A lysine at the end of a helix, with a glutamate on one side and a glutamine on the other, marks this site on the histidine biosynthesis bifunctional protein HisIE from Spirochaetia. The binder is an antibody Fv. All structures and binding effects described here come from computation, and none is an experimental measurement.

Target, possibly one domain of the protein: MQSAAESGIVPAVVQNAETGEVLILAYVNEEALNQSLEKQIAVFYSTSRKELWIKGATSGDYLDLVEIRINCEQNSLLYLVKPRAGGVCHTRDSEGHTRKSCYYRKLTETGLSPVTSGPLPWHDNSK

Starting Fv: VH: EVQLQQFGAELVKPGASVKISCKASGYDFLKYDIDWVKQSHGKSLEWIGDIEPKSGLIVYNQKFKGKATLTVDKSSSTAYMELRSLTSEDTAIYYCARQRNRRMDHWGQGTSVTVSS VL: DIVMTQSPSSLSVSAGEKVTMSCKSSQSLFNGISQKYRLAWYQQKPGQPPKLLISGASTRASGVPDRFTGSGSGTDFTLTISSVQAEDLAVYYCQNSRLIPYTFGAGTKLELK

Modelled complex:
């Protein structure tokens, strides 16, 4: 992987390999990528803390790595994962559960509103 | 020559803690992870966790979260594992091993921990 | 956790014989990124730490004699020793190296008659 920004850090879209749900956008440097591949779990780089981090390090609810894809310009990654348990996002819904995705609000011309459709709102299983 | 030096035996009382060491030599300590493995007498091996000395990144087997704490001292090329709140179930030999790409290609001789009532 | 099941639990053979031992995992150990099975074999002689024999299901570690062969795919893996020698007396462990926690099998003990 080559960084299009000479910082060596690229964004990584994280997607549930079973449901297709996009879960979170994170960042990955070379070491985070190497550790992800070695451990077969998603390992990220925190640009604010300047350190590696792992979702689930405390709870054991890792994001098990299925596949990593790279975009055409080789400046971003797609992490296809299987979450073990719990939500991916540390924010909580009205019932106190961690959210399954950080993309739980849609942007409209009038502001933010809750996502009430499934992960693929245009995928209609009409008969 | 790659070596991971562990020291012999620890006899400890229940409820105490023990910190065992693993001194690496003969390679670049920052280029490999250190894994810790438990072997109870006559039983199989259990992976405890690993630590990357370069970044400090630690991954635990959830079974050992809260029991084991992994640290490194980069300046002395030494890895440590502390076991707390010891019980008879913690009596075992504890190995360190260097690891890259999930290959644990060199192991220490092990530290025997005996927890006596 | 991935359960690793080894069989038989022990083998007794004469020097020079071919030995085959089995390791089965409760889930596929295939790594789609590396295109290899994340399965390792370790040898542990009496009074010694384990020694890496095989990684990636079939890749011999440095210094491991050619008589040791790892094979298999999916969930079924085999370690073969083509002509057993006296120094091969040991317990052989397989290990899941695909998913945390990296679990070991219970081992196959090789004894010489």
């Amino acid at each position: 992987m080559q960084s299009a920004a000479e910082s060596g850090i690229v964004p990584a879209v994280v997607q549930n390999a079973e449901t297709g749900e996009v879960l979170i956008l994170a960042y990955v440097n070379e070491e985070a990528l190497n550790q992800s591949l070695e451990k077969q779990i998603a390992v990220f780089y925190s640009t604010s803390r300047k350190e590696l981090w792992i979702k689930g390090a405390t709870s054991g609810d890792y994001l098990d790595l299925v596949e990593i894809r790279i975009n055409c310009e080789q400046n971003s990654l797609l992490y296809l994962v299987k979450p073990r348990a719990g939500g991916v996002c540390h924010t909580r819904d009205s019932e106190g559960h961690t959210r399954k995705s950080c993309y739980y609000r849609k942007l409209t011309e009038t502001g933010l509103s809750p996502v009430t459709s499934g992960p693929l709102p245009w995928h209609d299983n009409s008969k | 020559e790659v070596q991971l030096q562990q020291f012999g035996a620890e006899l400890v009382k229940p409820g105490a803690s023990v910190k065992i060491s693993c001194k690496a030599s003969g390679y670049d300590f920052l280029k490999y992870d250190i894994d810790w493995v438990k072997q109870s007498h006559g039983k199989s091996l259990e992976w405890i966790g690993d630590i990357e000395p370069k970044s400090g990144l630690i991954v635990y087997n959830q079974k050992f979260k809260g029991k084991a704490t992994l640290t490194v001292d980069k300046s002395s090329s030494t890895a440590y594992m502390e076991l707390r709140s010891l019980t008879s179930e913690d009596t075992a030999i504890y190995y360190c091993a260097r690891q890259r790409n999930r290959r644990m290609d060199h192991w220490g001789q092990g530290t025997s921990v005996t927890v006596s009532s | 956790d991935i359960v690793m099941t080894q069989s038989p639990s022990s083998l007794s053979v004469s020097a020079g014989e071919k030995v085959t031992m089995s390791c089965k995992s409760s889930q596929s150990l295939f790594n789609g990124i590396s295109q290899k099975y994340r399965l390792a074999w370790y040898q542990q002689k009496p009074g010694q730490p384990p020694k890496l024999l095989i990684s990636g299901a079939s890749t011999r570690a440095s210094g491991v004699p050619d008589r040791f062969t790892g094979s298999g795919s999916g969930t079924d893996f085999t370690l073969t020793i083509s002509s057993v020698q006296a120094e091969d007396l040991a317990v052989y462990y397989c290990q899941n190296s695909r998913l945390i926690p990296y679990t070991f099998g219970a081992g196959t003990k090789l004894e010489l008659k």

Numbering is sequential along each chain. Antibody residues carry the prefix VH or VL, and unprefixed residues belong to the target. The lysine, K39, starts out salt-bridged to VH D33 and VH D50. Each round is compared with the parent sequence, the best design up to that point.

Round 1 makes VL N31→R/VL R98→N and is predicted to bind more weakly. In the parent, VL N31 in CDR-L1 only brushes Q40, and VL R98 in CDR-L3 grazes K39 and Q40. The variant cannot be placed reliably on the target, and such faint original contacts do not explain the loss.

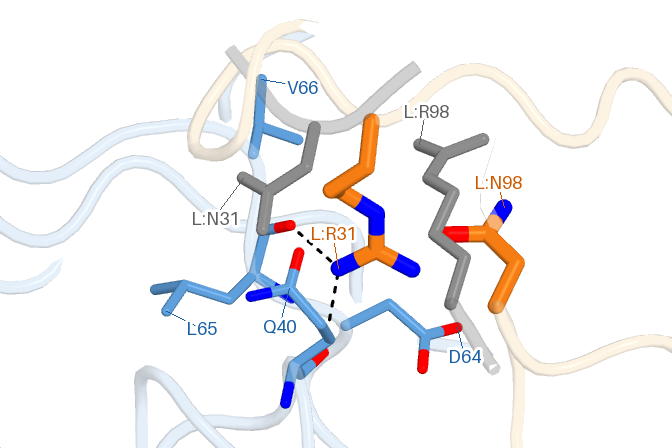
VL N31→R/VL R98→N near Q40, D64, L65 and V66, with old side chains in gray, new ones in orange and target residues in blue. Here and below, any dashes link polar atoms that lie close in one sampled model; the description keeps to bonds found in a majority of the models.

In round 2, VH D33→E/VL P101→F is predicted to destabilize the complex. VH D33, in CDR-H1, pairs with K39 while lying close to the like-charged E38, and VL P101 hardly reaches R84. No dependable binding mode emerges. A longer acid may fit poorly between those charges, though replacing the proline could equally disturb CDR-L3.

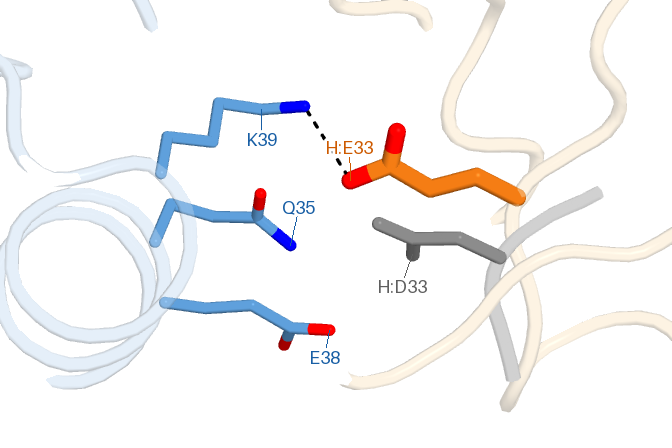
VH D33→E beside Q35, E38 and K39.

Round 3 combines VH L57→A/VL I33→V/VL R98→E, and binding is predicted to weaken. VH L57 in CDR-H2 rests against Q35, L52 and I54, and VL I33 against L37, L65 and E67. The variant's position is uncertain. Trimming both side chains plausibly gives up hydrophobic burial, but the charge reversal at the edge of the site may also contribute.

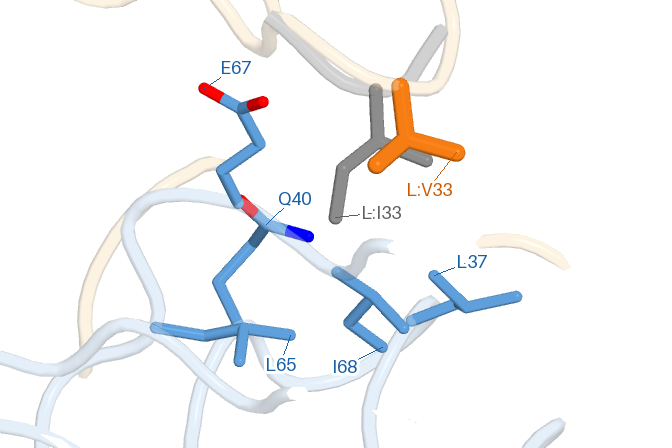
VL I33→V, laid onto the parent's pose, with L37, Q40, L65, E67 and I68.

With VH E52→S/VL R98→K/VL I100→L, round 4 is predicted to bind more tightly. VH E52 hydrogen-bonds to Q35 but crowds another acid, E31. Serine makes little contact with either, and nearby VH K54 now forms a salt bridge with E31, suggesting relief from repulsion. VL L100 keeps the isoleucine's contact with I41 and backbone hydrogen bond to R84, and also reaches Y62. VL K98 stays peripheral.

Elsewhere, VH L57 gains V43, while VH Q62, VL R38 and VL Y102 lose hydrogen bonds to the backbone of S59, L37 and K39, respectively. No single change can take the credit, and all three enter the parent sequence.

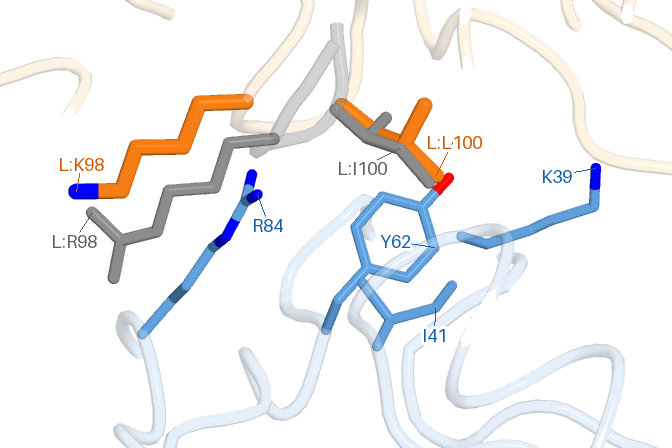
VL I100→L/VL R98→K with K39, I41, Y62 and R84.

Round 5, VH D33→F/VH D50→L, is predicted to bind much more weakly. Both aspartates form salt bridges with K39, and the variant has no credible placement without them. Hydrophobic replacements would leave the lysine's charge uncompensated, a likely reason for so large a loss.

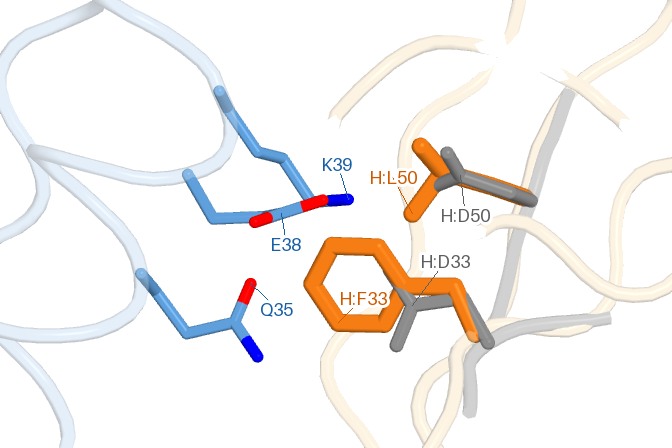
VH D33→F/VH D50→L, laid onto the parent's pose, around Q35, E38 and K39.

VL I33→D/VL L100→Q, in round 6, is predicted to destabilize the complex severely. VL I33 lies against L37, L65, V66 and E67, and VL L100 against I41 and Y62. The new contacts cannot be modelled with confidence. An aspartate could be repelled by E67, and a glutamine would suit the I41 and Y62 surface less well than leucine.

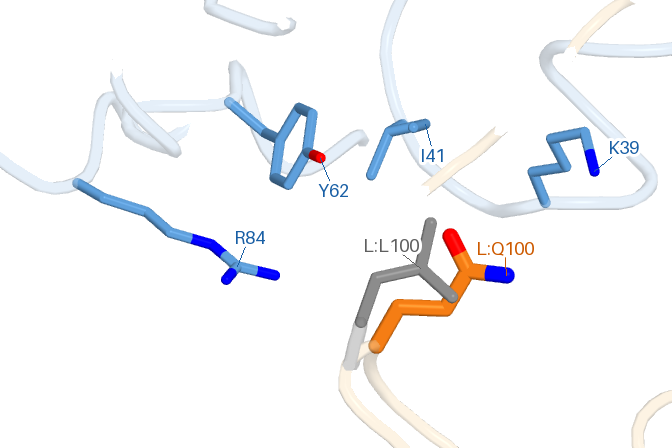
VL L100→Q with K39, I41, Y62 and R84.

For round 7 the changes are VH D50→K/VH R102→F/VL L100→I, and far weaker binding is predicted, with no reliable pose. A lysine would face K39 where an acid stood. VH R102 in CDR-H3 hydrogen-bonds to the backbone of L37 and E38, which a phenylalanine side chain cannot do. The isoleucine merely restores the starting residue, so the VH changes are the likelier causes.

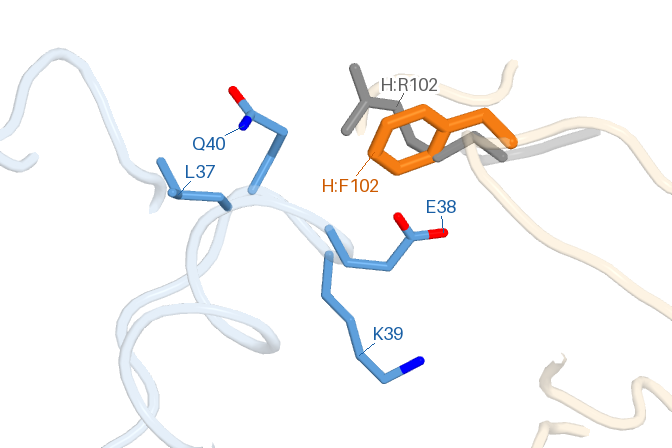
VH R102→F, laid onto the parent's pose, near L37, E38, K39 and Q40.

Round 8 tries VL N31→L/VL I33→T and is predicted to bind about as tightly as the parent. VL L31 lies against Q40 in place of the hydrogen bond that the asparagine makes in this parent. VL T33 leaves the L37 and L65 patch and hydrogen-bonds to Q40 itself. That exchange may offset the lost packing, although VH R102 also lets go of L37 and VL L99 of D64. The parent sequence stays.

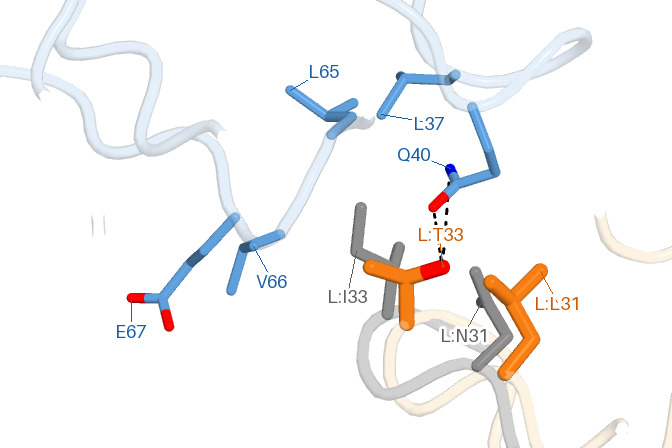
VL I33→T/VL N31→L with L37, Q40, L65, V66 and E67.

In round 9, VH N101→M/VL L100→D is predicted to destabilize the complex greatly, and the model finds no convincing arrangement. VH N101 bonds to E38 through its backbone, which methionine could in principle also do. Suspicion falls more on the aspartate, since burying a charge against I41 and Y62 would be costly.

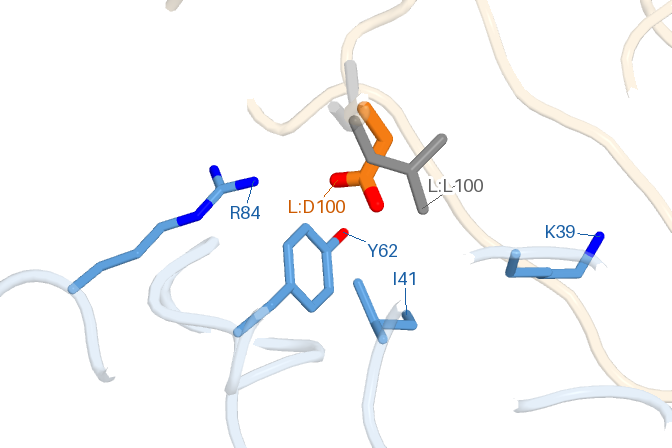
VL L100→D, laid onto the parent's pose, with K39, I41, Y62 and R84.

Round 10 pairs VL N31→Q/VL I33→T, leaving predicted binding essentially unchanged. As in round 8, VL residue 31 rests on Q40, the threonine trades its hydrophobic neighbors for a hydrogen bond to Q40, and VH R102 releases L37. VH S52 gains a hydrogen bond to Q35. This part of CDR-L1 seems to have alternative ways of meeting the target, and neither change is kept.

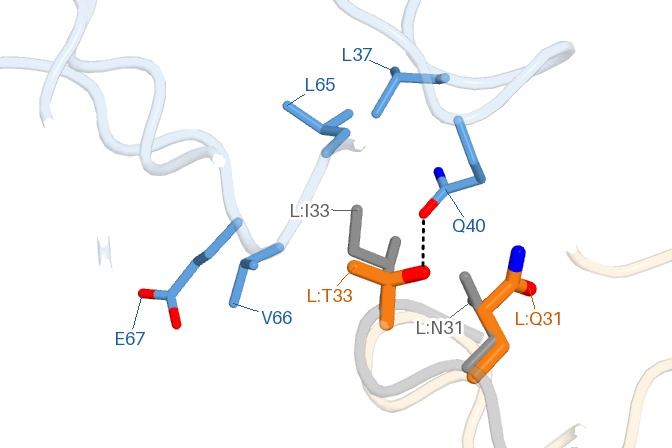
VL I33→T/VL N31→Q beside L37, Q40, L65, V66 and E67.

VH N101→L/VL A61→N, in round 11, is predicted neither to stabilize nor to destabilize the complex appreciably. VH L101 preserves the backbone hydrogen bond to E38, and VL position 61 in CDR-L2 has no lasting target contact with either residue. VH Q62 picks up S59 and G60 without evident benefit. The parent stands, and the tolerance for leucine supports the idea that the aspartate caused the loss in round 9.

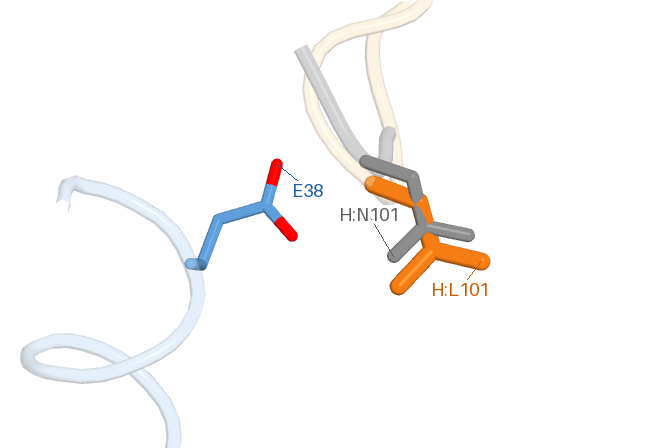
VH N101→L next to E38.

Round 12 introduces VH D50→Y/VH S52→I/VL L100→W and is predicted to bind far more weakly. The tyrosine removes an acidic partner of K39, the isoleucine adds bulk near E31 and Q35, and tryptophan may be too large for the leucine's place on I41 and Y62. With no trustworthy pose, these possibilities cannot be separated.

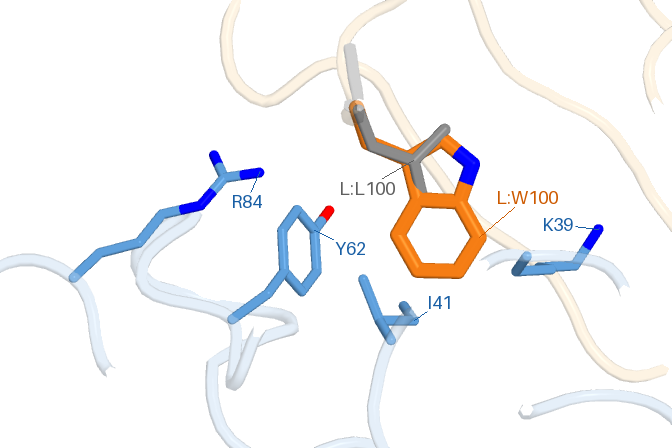
VL L100→W, laid onto the parent's pose, with K39, I41, Y62 and R84.

In round 13, VL G32→R/VL Y102→W is predicted to stabilize the complex. Neither old residue touches the target consistently in the parent. VL R32 now forms a salt bridge with E67, and VL W102 lies against K39, whose long side chain suits an aromatic face. VH D33 also gains a hydrogen bond to Q35. Either change could account for the improvement, and both are carried forward.

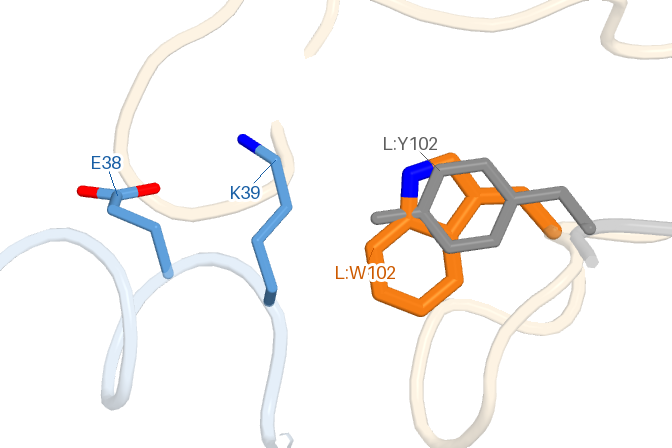
VL Y102→W beside E38 and K39.

Round 14 makes VH Q99→T/VL L99→K, and tighter binding is predicted. VH Q99 grazes E38 and K39, whereas the threonine brushes only E38. VL K99 retains the leucine's contact with D64 and extends to R84, bringing like charges together without a salt bridge to D64.

The benefit may be indirect: VH R102 gains a salt bridge with E38, and VL R38 a hydrogen bond to that residue's backbone. Against this, VH D33 sits close to E38 again, and some packing on E31, Q40 and V66 is lost. Both changes join the parent sequence.

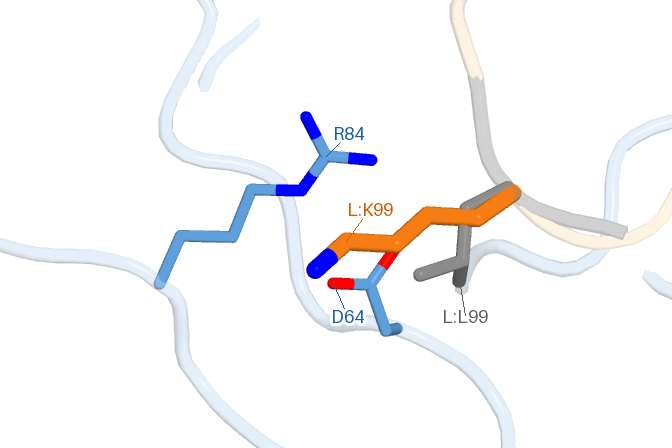
VL L99→K with D64 and R84.

With VH L57→Q/VL K98→R, round 15 is predicted to bind more weakly. VH Q57 still touches L52 and I54 but loses the leucine's contacts with Q35 and V43. VL R98 adds a hydrogen bond to Q40, which apparently does not compensate. As in round 3, the result is consistent with this patch preferring a full-sized hydrophobic side chain.

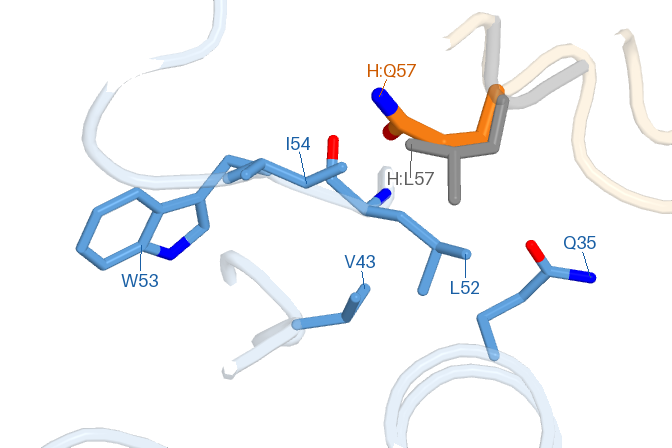
VH L57→Q among Q35, V43, L52, W53 and I54.

Round 16, VH S55→R/VH V59→L/VL S97→Y, is predicted to destabilize the complex. VH R55 keeps the serine's contacts with E31 and L52, adding a salt bridge to E31 and a hydrogen bond to the K50 backbone. VH L59 reaches beyond K39 to I54 and Y62, while VL position 97 still only skims Q40. However, VH K54 loses its salt bridge with E31, and VH K65 its bond to the A57 backbone. The arginine may simply displace an existing partner, though the contacts do not fully explain the decline.

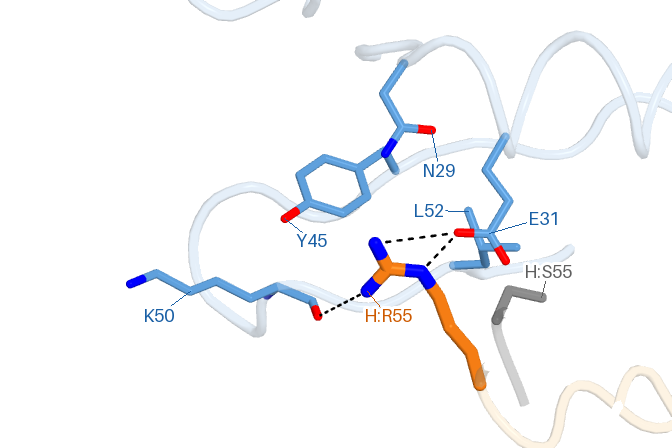
VH S55→R with N29, E31, Y45, K50 and L52.

The best design is the one from round 14, carrying VH E52→S/VH Q99→T and VL G32→R/VL R98→K/VL L99→K/VL I100→L/VL Y102→W. It is predicted to bind much more tightly than the starting Fv, with moderate confidence in the modelled interface.

Final Fv: VH: EVQLQQFGAELVKPGASVKISCKASGYDFLKYDIDWVKQSHGKSLEWIGDISPKSGLIVYNQKFKGKATLTVDKSSSTAYMELRSLTSEDTAIYYCARTRNRRMDHWGQGTSVTVSS VL: DIVMTQSPSSLSVSAGEKVTMSCKSSQSLFNRISQKYRLAWYQQKPGQPPKLLISGASTRASGVPDRFTGSGSGTDFTLTISSVQAEDLAVYYCQNSKKLPWTFGAGTKLELK

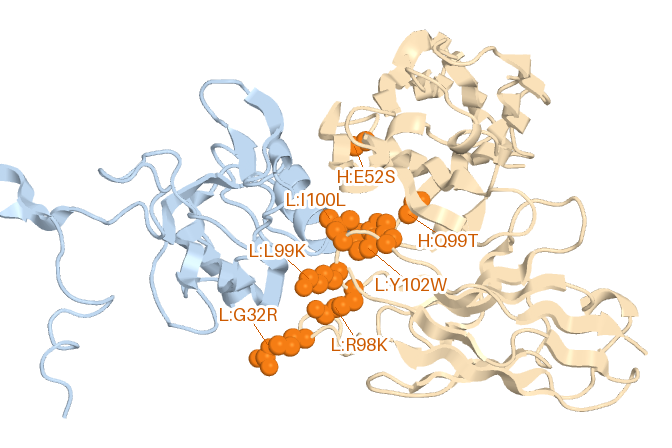
The whole final complex, with the target in pale blue, the Fv in pale orange and side chains that differ from the start as orange spheres.

The predictions favor a binder that surrounds K39 with aspartates at VH 33 and VH 50, with VH V59 and VL W102 against its side chain. They favor basic partners for the surrounding glutamates: VH K54 for E31, VH R102 for E38 and VL R32 for E67, along with a small, neutral residue at VH 52. Medium-sized aliphatic side chains suit the hydrophobic patches, with VH L57 on V43, L52 and I54, and VL L100 on I41 and Y62. Framework residues VH Q62 and VH K65 add hydrogen bonds to the backbone from A57 to S59. There is some latitude at VH 101 and at VL 31 and 33, where threonine can replace isoleucine alongside a change at VL 31.

Because every round combines changes, these preferences remain inferences. The predictions argue against removing the acids around K39, placing an acid near E31 or E67, shrinking VH L57 or making it polar, and putting a polar, charged or very large residue at VL 100. They also give no reason to add a salt bridge that displaces an existing one.